# Minibinder design against Megamonas putative tail fiber protein gp53-like C-terminal domain-containing protein

Target sequence (possibly one domain of the protein): MVCYRLLISLGNSKLNEIKYNKYGYYCEFPNGLLIQWGRGKCYEYQRYPIPFTTAVSPVVSGGGKGASMVDIGSFSANGFSAHLSDGYGQHDSFYWIAIGY

Starting binder sequence: DKEEEEEILRILLEEQLEILITLAEITGEDIELYIIFERDGKITNITLKKDKKKKEIIVDLATNGKNPKSKRKRFKAKKESYEEIVDFVMDFIQ

Predicted structure:
Amino acid sequence: MVCYRLLISLGNSKLNEIKYNKYGYYCEFPNGLLIQWGRGKCYEYQRYPIPFTTAVSPVVSGGGKGASMVDIGSFSANGFSAHLSDGYGQHDSFYWIAIGY
Amino acid sequence: DKEEEEEILRILLEEQLEILITLAEITGEDIELYIIFERDGKITNITLKKDKKKKEIIVDLATNGKNPKSKRKRFKAKKESYEEIVDFVMDFIQ
């Protein structure tokens, strides 16, 4: 079994540890900024790995298969739902990132 | 087994590549991301870098141990590069 440690630096700041659970990845920065990300499935509610203090709408991406139409169905401090489609049909899954506190 | 571990790493790598590109675009900042793991007593460090002004990803690979090695390669910063980056990493850790 492989054990992973993940770290990230923004703008040449010091390294911050990325944590994760079954819902995705998250990184808490010293100033209280919280960045979360992962993969979700279209039409399924995606929980954020940990709750934000307020409602946050994510940025979503279909993985670069041409232009995508994005519909964020709902969002809260605890998660969101979304679906993406392109000229070929709808995506099964998407990448997402959420930034907040 | 080895094939399952490699699939897990492939998925992990693709997810971090997506955040690397997306976060760099959103923030306009340099982004560095490190994946560190141990396999068969050997520690491997995968470093993914996106410079805020360049459309490329720099991938640095290094192992410790008896016979330490390292490699660096540049790729276009787009989703079409993910498979190439995954292959580059998988070849290195064999």

All structures and effects on binding described here are a computational model's best guesses, not measurements.

## 1. E14Q+L33D

In the starting binder, helix residue E14 grazes target Y95, and strand residue L33 rests against target I18. Swapped into the parent sequence, E14Q+L33D is predicted to impair binding severely. Q14 still grazes Y95, while D33 only brushes target L7, I8 and I18. A carboxylate among these hydrophobic residues is the likelier cause.

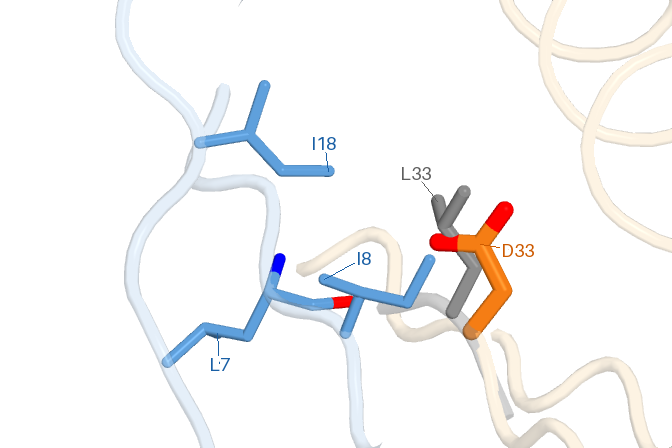
L33D beside target L7, I8 and I18, with the old side chain gray, the new one orange and target residues blue. Dashes in these pictures mark polar contacts in a single prediction; the description keeps to bonds found in a majority of the models.

## 2. L9Y+Q16T+Y34N

Binder L9 lies against target Y4, and Q16 hydrogen-bonds to target W37. Binder Y34 pairs with the backbone of target L7 and contacts L7 and L15. For this candidate, the predicted binding verdict is strongly unfavorable. The binder cannot be placed reliably on the target, so no single substitution can be blamed.

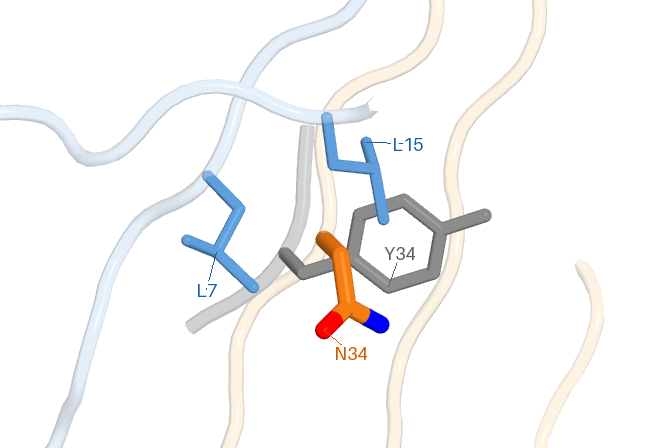
Y34N with target L7 and L15.

## 3. E18D+E80K

Binder E18 hydrogen-bonds to target S61 and leans on Y95; E80, in the binder's second helix, has no lasting contact. With E18D+E80K, the binder is expected to bind far less avidly. D18 loses the hydrogen bond and only skims Y95, and K80 stays out of the interface. Aspartate is probably too short to reach.

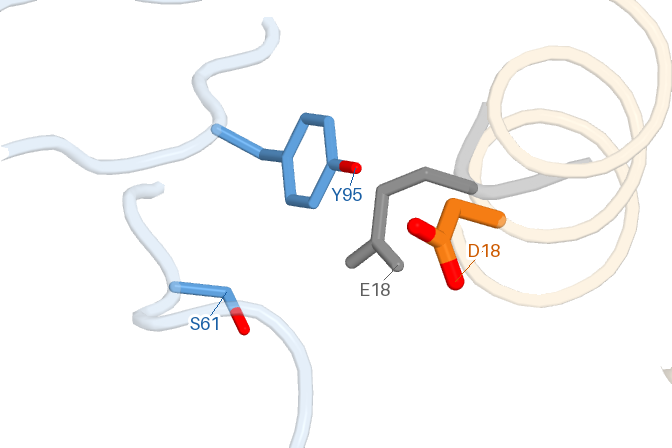
E18D with target S61 and Y95.

## 4. E15R+E29D

Binder E15 hydrogen-bonds to target Y25 and contacts Y25 and R39, while loop residue E29 touches target G11. When E15R+E29D is applied, modelled binding weakens sharply. No dependable bound arrangement emerges, so repulsion between the new arginine and target R39 is only a possibility.

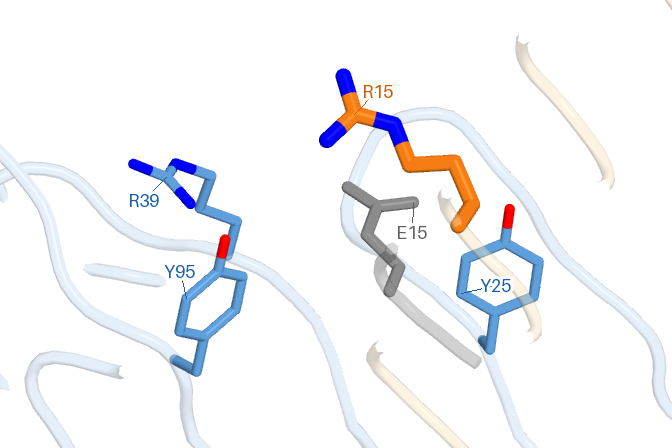
E15R with target Y25, R39 and Y95.

## 5. E15R+E38Q

The same substitution at E15 now accompanies one at binder loop residue E38, which grazes target V2 and C3. Predicted binding deteriorates greatly versus the parent sequence. Q38 gains backbone hydrogen bonds to V2 and C3. R15 touches target Y95, but loses Y25 and sits near R39, a meeting of positive charges that likely outweighs the gains.

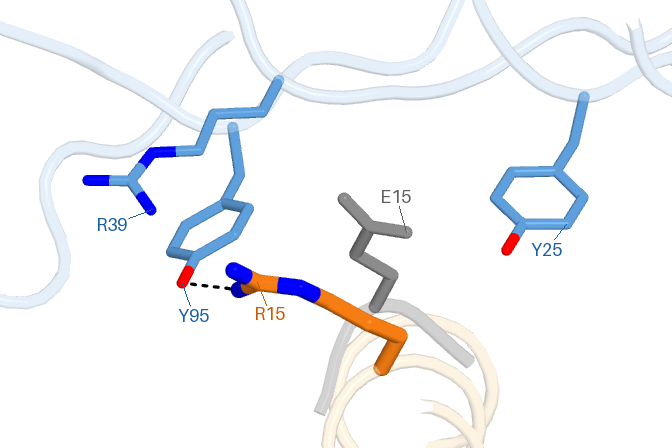
E15R beside target Y25, R39 and Y95.

## 6. L9F+L23V

Binder L9 contacts target Y4, and L23, further along the helix, nestles against target L10, I35 and I97. Introduced into the parent sequence, L9F+L23V impairs computed binding. F9 still meets Y4, but V23 retains only I35. Valine probably underfills this hydrophobic patch.

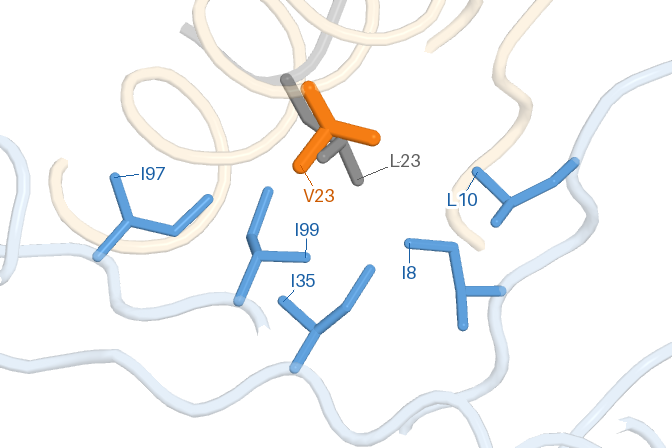
L23V with target I8, L10, I35, I97 and I99.

## 7. I26V+D30E+I35L

Binder I26 covers target V59, I97 and I99, and binder I35 contacts target Y4 and L6. In the loop between them, D30 hydrogen-bonds to target N12 and the G11 backbone. The predicted binding verdict on this trio is unfavorable. V26 merely brushes I99, E30 loses N12, and L35 loses Y4. Any of these losses could contribute.

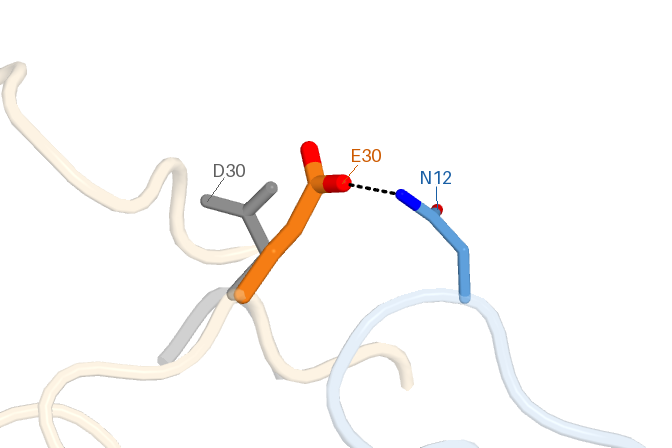
D30E with target N12.

## 8. E5L+E18G

Binder E5 contacts target M1 and V2 and hydrogen-bonds to the M1 backbone; binder E18 engages target S61 and Y95. With E5L+E18G, the binder is predicted to bind much less avidly. Both hydrogen bonds vanish, leaving L5 grazing V2 and G18 grazing Y95. Glycine may also destabilize the helix.

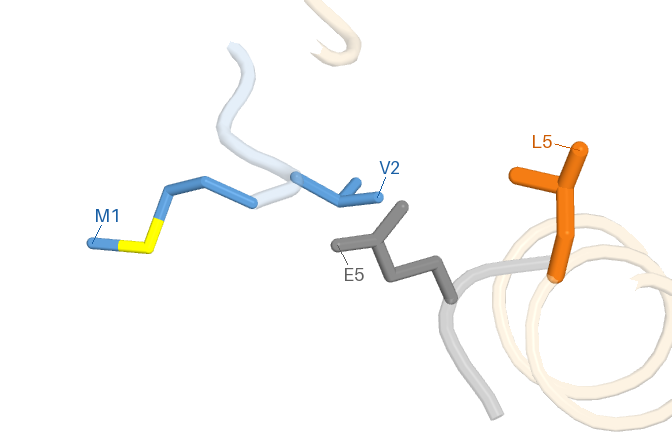
E5L with target M1 and V2.

## 9. E5W+L12W+E15Y

Along the binder's first helix, E5 meets target M1 and V2, L12 meets target Y4, L6 and Y25, and E15 meets target Y25 and R39. When all three become aromatic, binding is expected to weaken greatly.

W5 keeps M1, and W12 keeps L6 and hydrogen-bonds to Y25. Y15 spreads over target Y25, W37, G38 and Y95, bonding to the G38 backbone. However, binder Q16 loses its bond to W37, so the large rings may displace their neighbors.

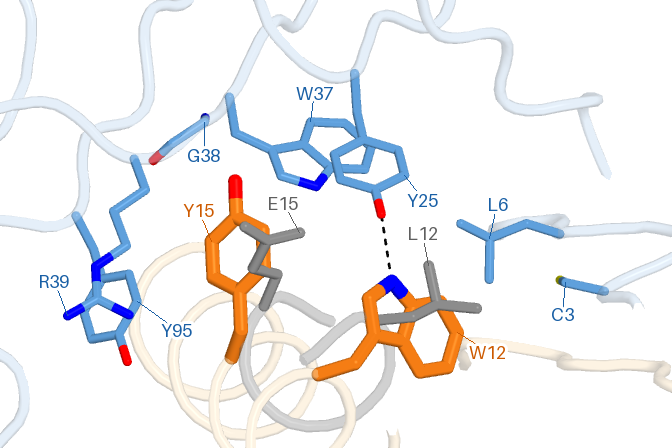
E15Y and L12W with target C3, L6, Y25, W37, G38, R39 and Y95.

## 10. E15A+F37Y

Binder E15 hydrogen-bonds to target Y25, and strand residue F37 rests on target V2 and Y4. With E15A+F37Y, computed binding deteriorates versus the parent sequence. Y37 keeps both contacts, whereas A15 touches Y25 without bonding to it and loses target R39. The missing carboxylate is the likelier explanation.

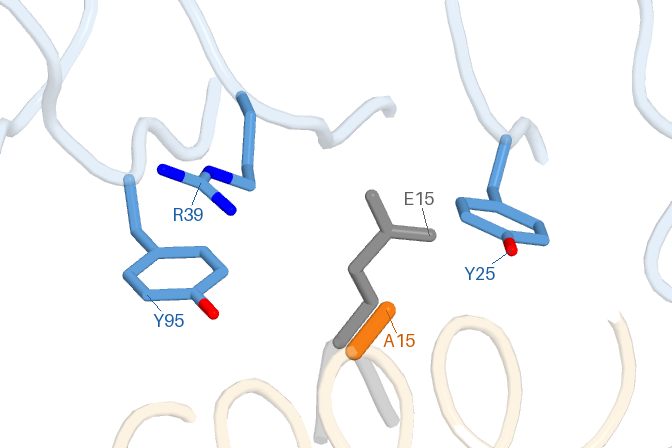
E15A with target Y25, R39 and Y95.

## 11. E32Q+F37R

On the binder strand, E32 pairs with the backbone of target S9, and F37 contacts target V2 and Y4. Swapped into the parent sequence, E32Q+F37R boosts predicted binding, and both substitutions carry forward.

Q32 keeps the pairing, and R37 retains only Y4. Binder E5 and I8 gain contact with Y4, although hydrogen bonds to target M1 and S61 disappear. These mixed changes do not clearly explain the gain.

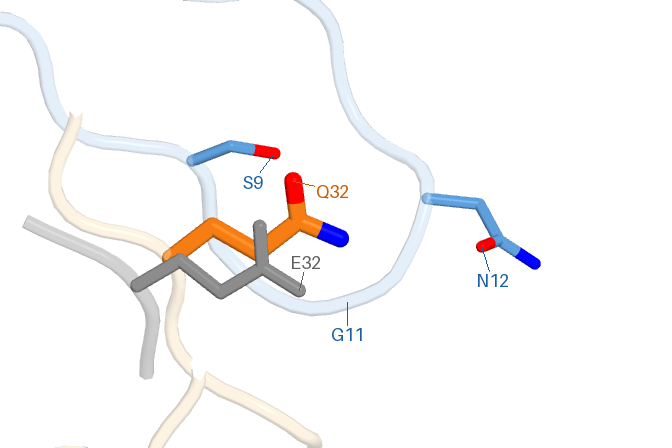
E32Q with target S9, G11 and N12.

## 12. I31V+Y34V+Q94N

Binder I31 contacts target I8 and L10, Y34 lies on target L7 and L15, and terminal Q94 has no lasting contact. The computed binding verdict is favorable, and this candidate becomes the parent sequence.

Both valines preserve the old contacts, N94 remains outside the interface, and binder Q32 adds a hydrogen bond to target S9. Valine's preference for strands may help the pairing, though no substitution is tested alone.

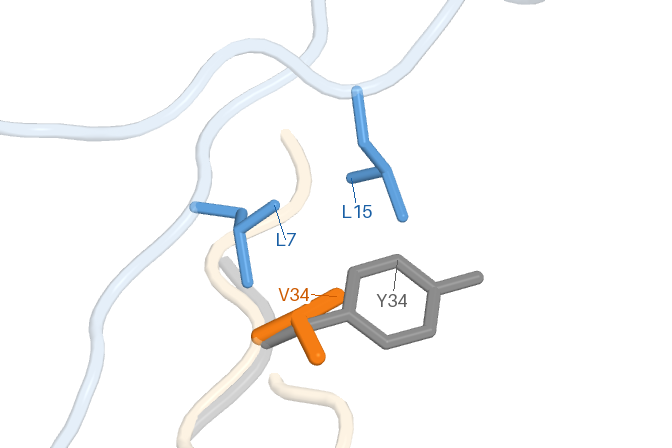
Y34V with target L7 and L15.

## 13. E14P+L23F+E29D

Binder E14 skims target Y95, L23 now contacts target L10 and I35, and E29 touches target G11. With these three substitutions, the binder is expected to bind less avidly. F23 adds target I99, but P14 loses contact and D29 hardly reaches G11. Proline may distort the helix here, or phenylalanine may crowd binder V31, which loses target I8.

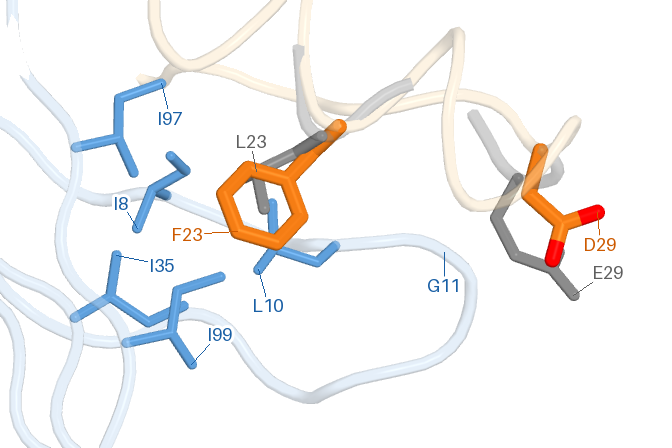
L23F and E29D with target I8, L10, G11, I35, I97 and I99.

## 14. L9T+E15L

Binder L9 sits on target Y4, and E15 hydrogen-bonds to target Y25. When L9T+E15L is applied, predicted binding weakens markedly. L15 contacts target Y25, W37, G38 and Y95 but cannot supply the hydrogen bond. T9 keeps Y4, while binder E5 and I8 lose it. Extra hydrophobic contact apparently fails to offset these losses.

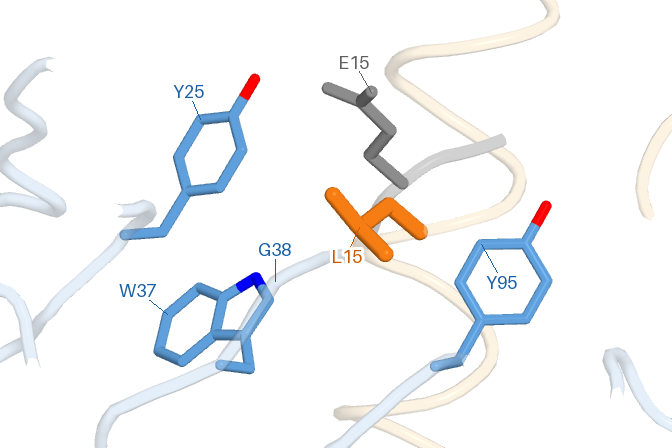
E15L with target Y25, W37, G38 and Y95.

## 15. E15D+L20R

Binder E15 bonds to target Y25, and helix residue L20 leans on target I8. With E15D+L20R, modelled binding falls far below that of the parent sequence. D15 keeps the bond and adds a salt bridge to target R39, while R20 has no stable target contact. Losing the hydrophobic leucine is a plausible cause, although the shorter aspartate may also shift the helix.

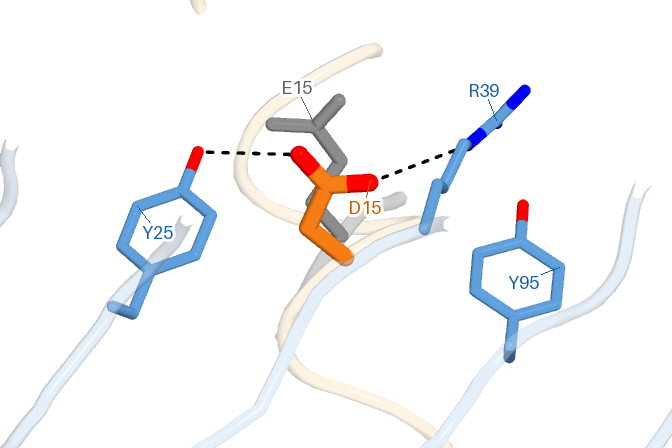
E15D with target Y25, R39 and Y95.

## 16. I19P+I93V

Binder I19, in the first helix, contacts target W37 and I97; I93, in the second, has no lasting contact. Swapped into the parent sequence, I19P+I93V greatly boosts predicted binding, and both substitutions are kept.

P19 lies against target W37 and Y95, while V93 stays out of the interface. Binder E14 gains a backbone hydrogen bond to target Y95, Q16 bonds to target Y25, and E18 settles against target S61. Proline usually disrupts helices, but here its compact ring may fit the aromatic surface and draw its neighbors closer. A contribution from I93V cannot be excluded.

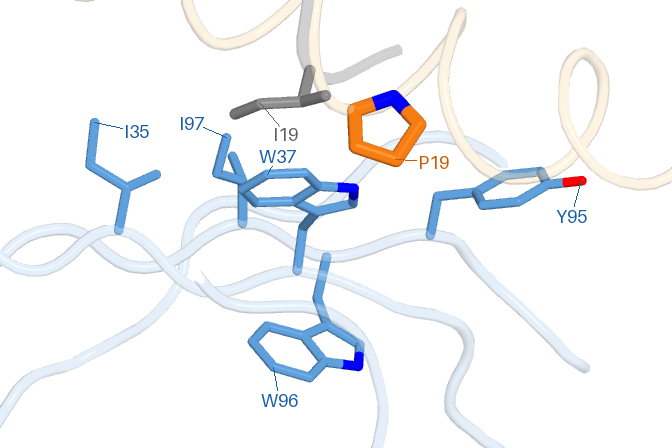
I19P with target I35, W37, Y95, W96 and I97.

## 17. E14Y+P19A+I36V

Binder E14 bonds through its backbone to target Y95, and P19 contacts target W37 and Y95. Binder I36 pairs with target R5 and touches L7. Here the predicted binding verdict is unfavorable. Y14 loses the hydrogen bond, A19 keeps only W37, and V36 stays paired but shifts its side-chain contact from L7 to R5. A looser fit around Y95 may be responsible.

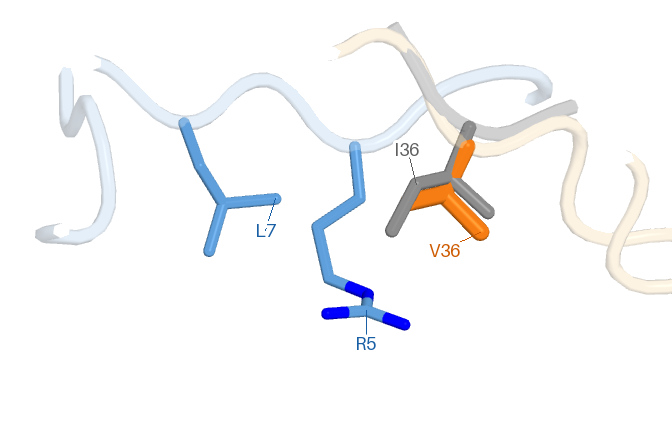
I36V with target R5 and L7.

## 18. E14V+E38Y

Binder E14 bonds to target Y95, while E38 now pairs with the target C3 backbone and contacts C3 and Y4. With E14V+E38Y, the binder is expected to bind about as before, so the parent sequence stays. V14 loses the bond, and Y38 adds contact with target R5. The effects may cancel, or both may be small.

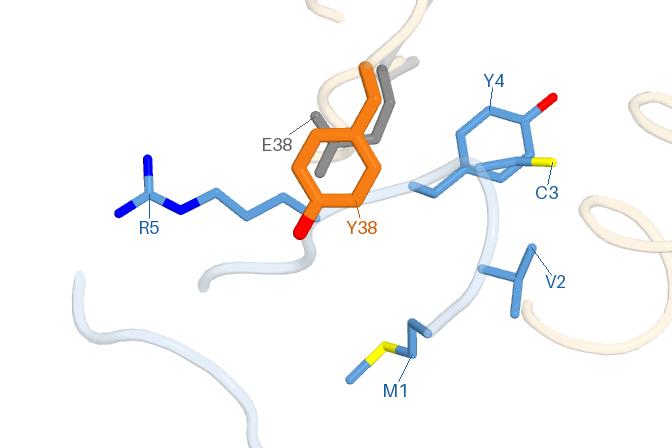
E38Y with target M1, V2, C3, Y4 and R5.

## 19. V34T+I35V

On the binder strand, V34 contacts target L7 and L15, and I35 contacts target Y4 and L6. When V34T+I35V is applied, predicted binding persists essentially unchanged, and the parent sequence is retained. Those contacts and the backbone pairing with L7 survive, suggesting that small beta-branched side chains suffice here.

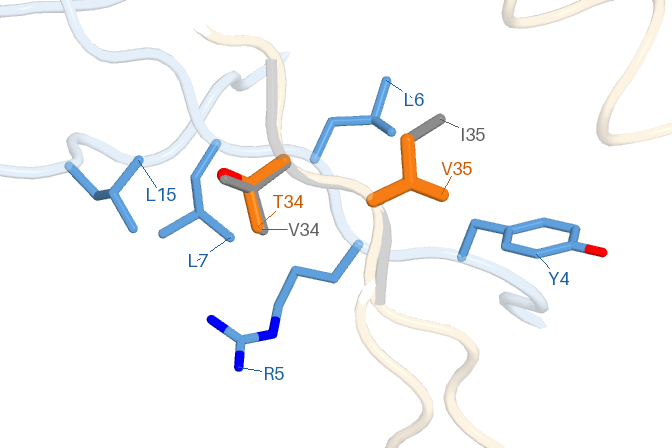
V34T and I35V with target Y4, R5, L6, L7 and L15.

## Final design

The best design is candidate 16, which carries I19P+I31V+E32Q+Y34V+F37R+I93V+Q94N and is predicted to bind far better than the start.

Final binder sequence: DKEEEEEILRILLEEQLEPLITLAEITGEDVQLVIIRERDGKITNITLKKDKKKKEIIVDLATNGKNPKSKRKRFKAKKESYEEIVDFVMDFVN

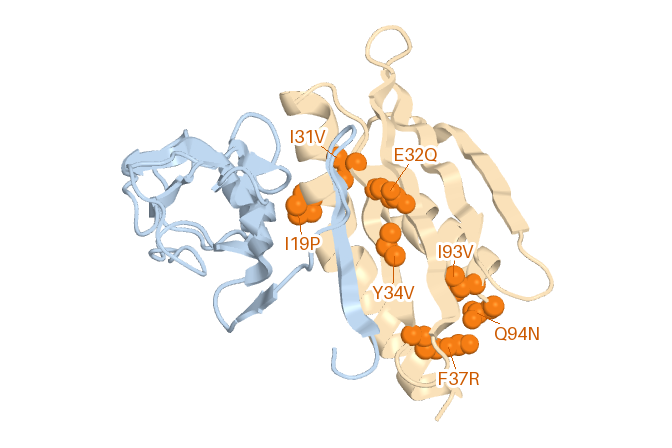
The final complex, with the target pale blue, the binder pale orange and side chains that differ from the start as orange spheres.

## What this target wants from a binder

The predictions favor a strand and flanking loops that pair binder positions 30, 32, 34, 36 and 38 with the backbone of target G11, S9, L7, R5 and C3. Compact beta-branched residues suit binder positions 31, 34 and 35, while Q32 and R37 are favored as a pair. Position 33 appears best left hydrophobic.

On the binder helix, they favor proline at 19 against target W37 and Y95, and aliphatic L20, L23 and I26 over the neighboring hydrophobic surface. Binder E15, Q16 and E18 supply hydrogen bonds to target Y25, W37 and S61, and binder L9 and L12 cover target Y4.

Every candidate that replaces binder E15, E18, L9 or L23 has weaker predicted binding, though always alongside other substitutions. With that caveat, the predictions argue against positive charge near target R39, charged residues at binder positions 20 and 33, shorter side chains at 18, 23 and 26, and several bulky aromatics added together along the helix.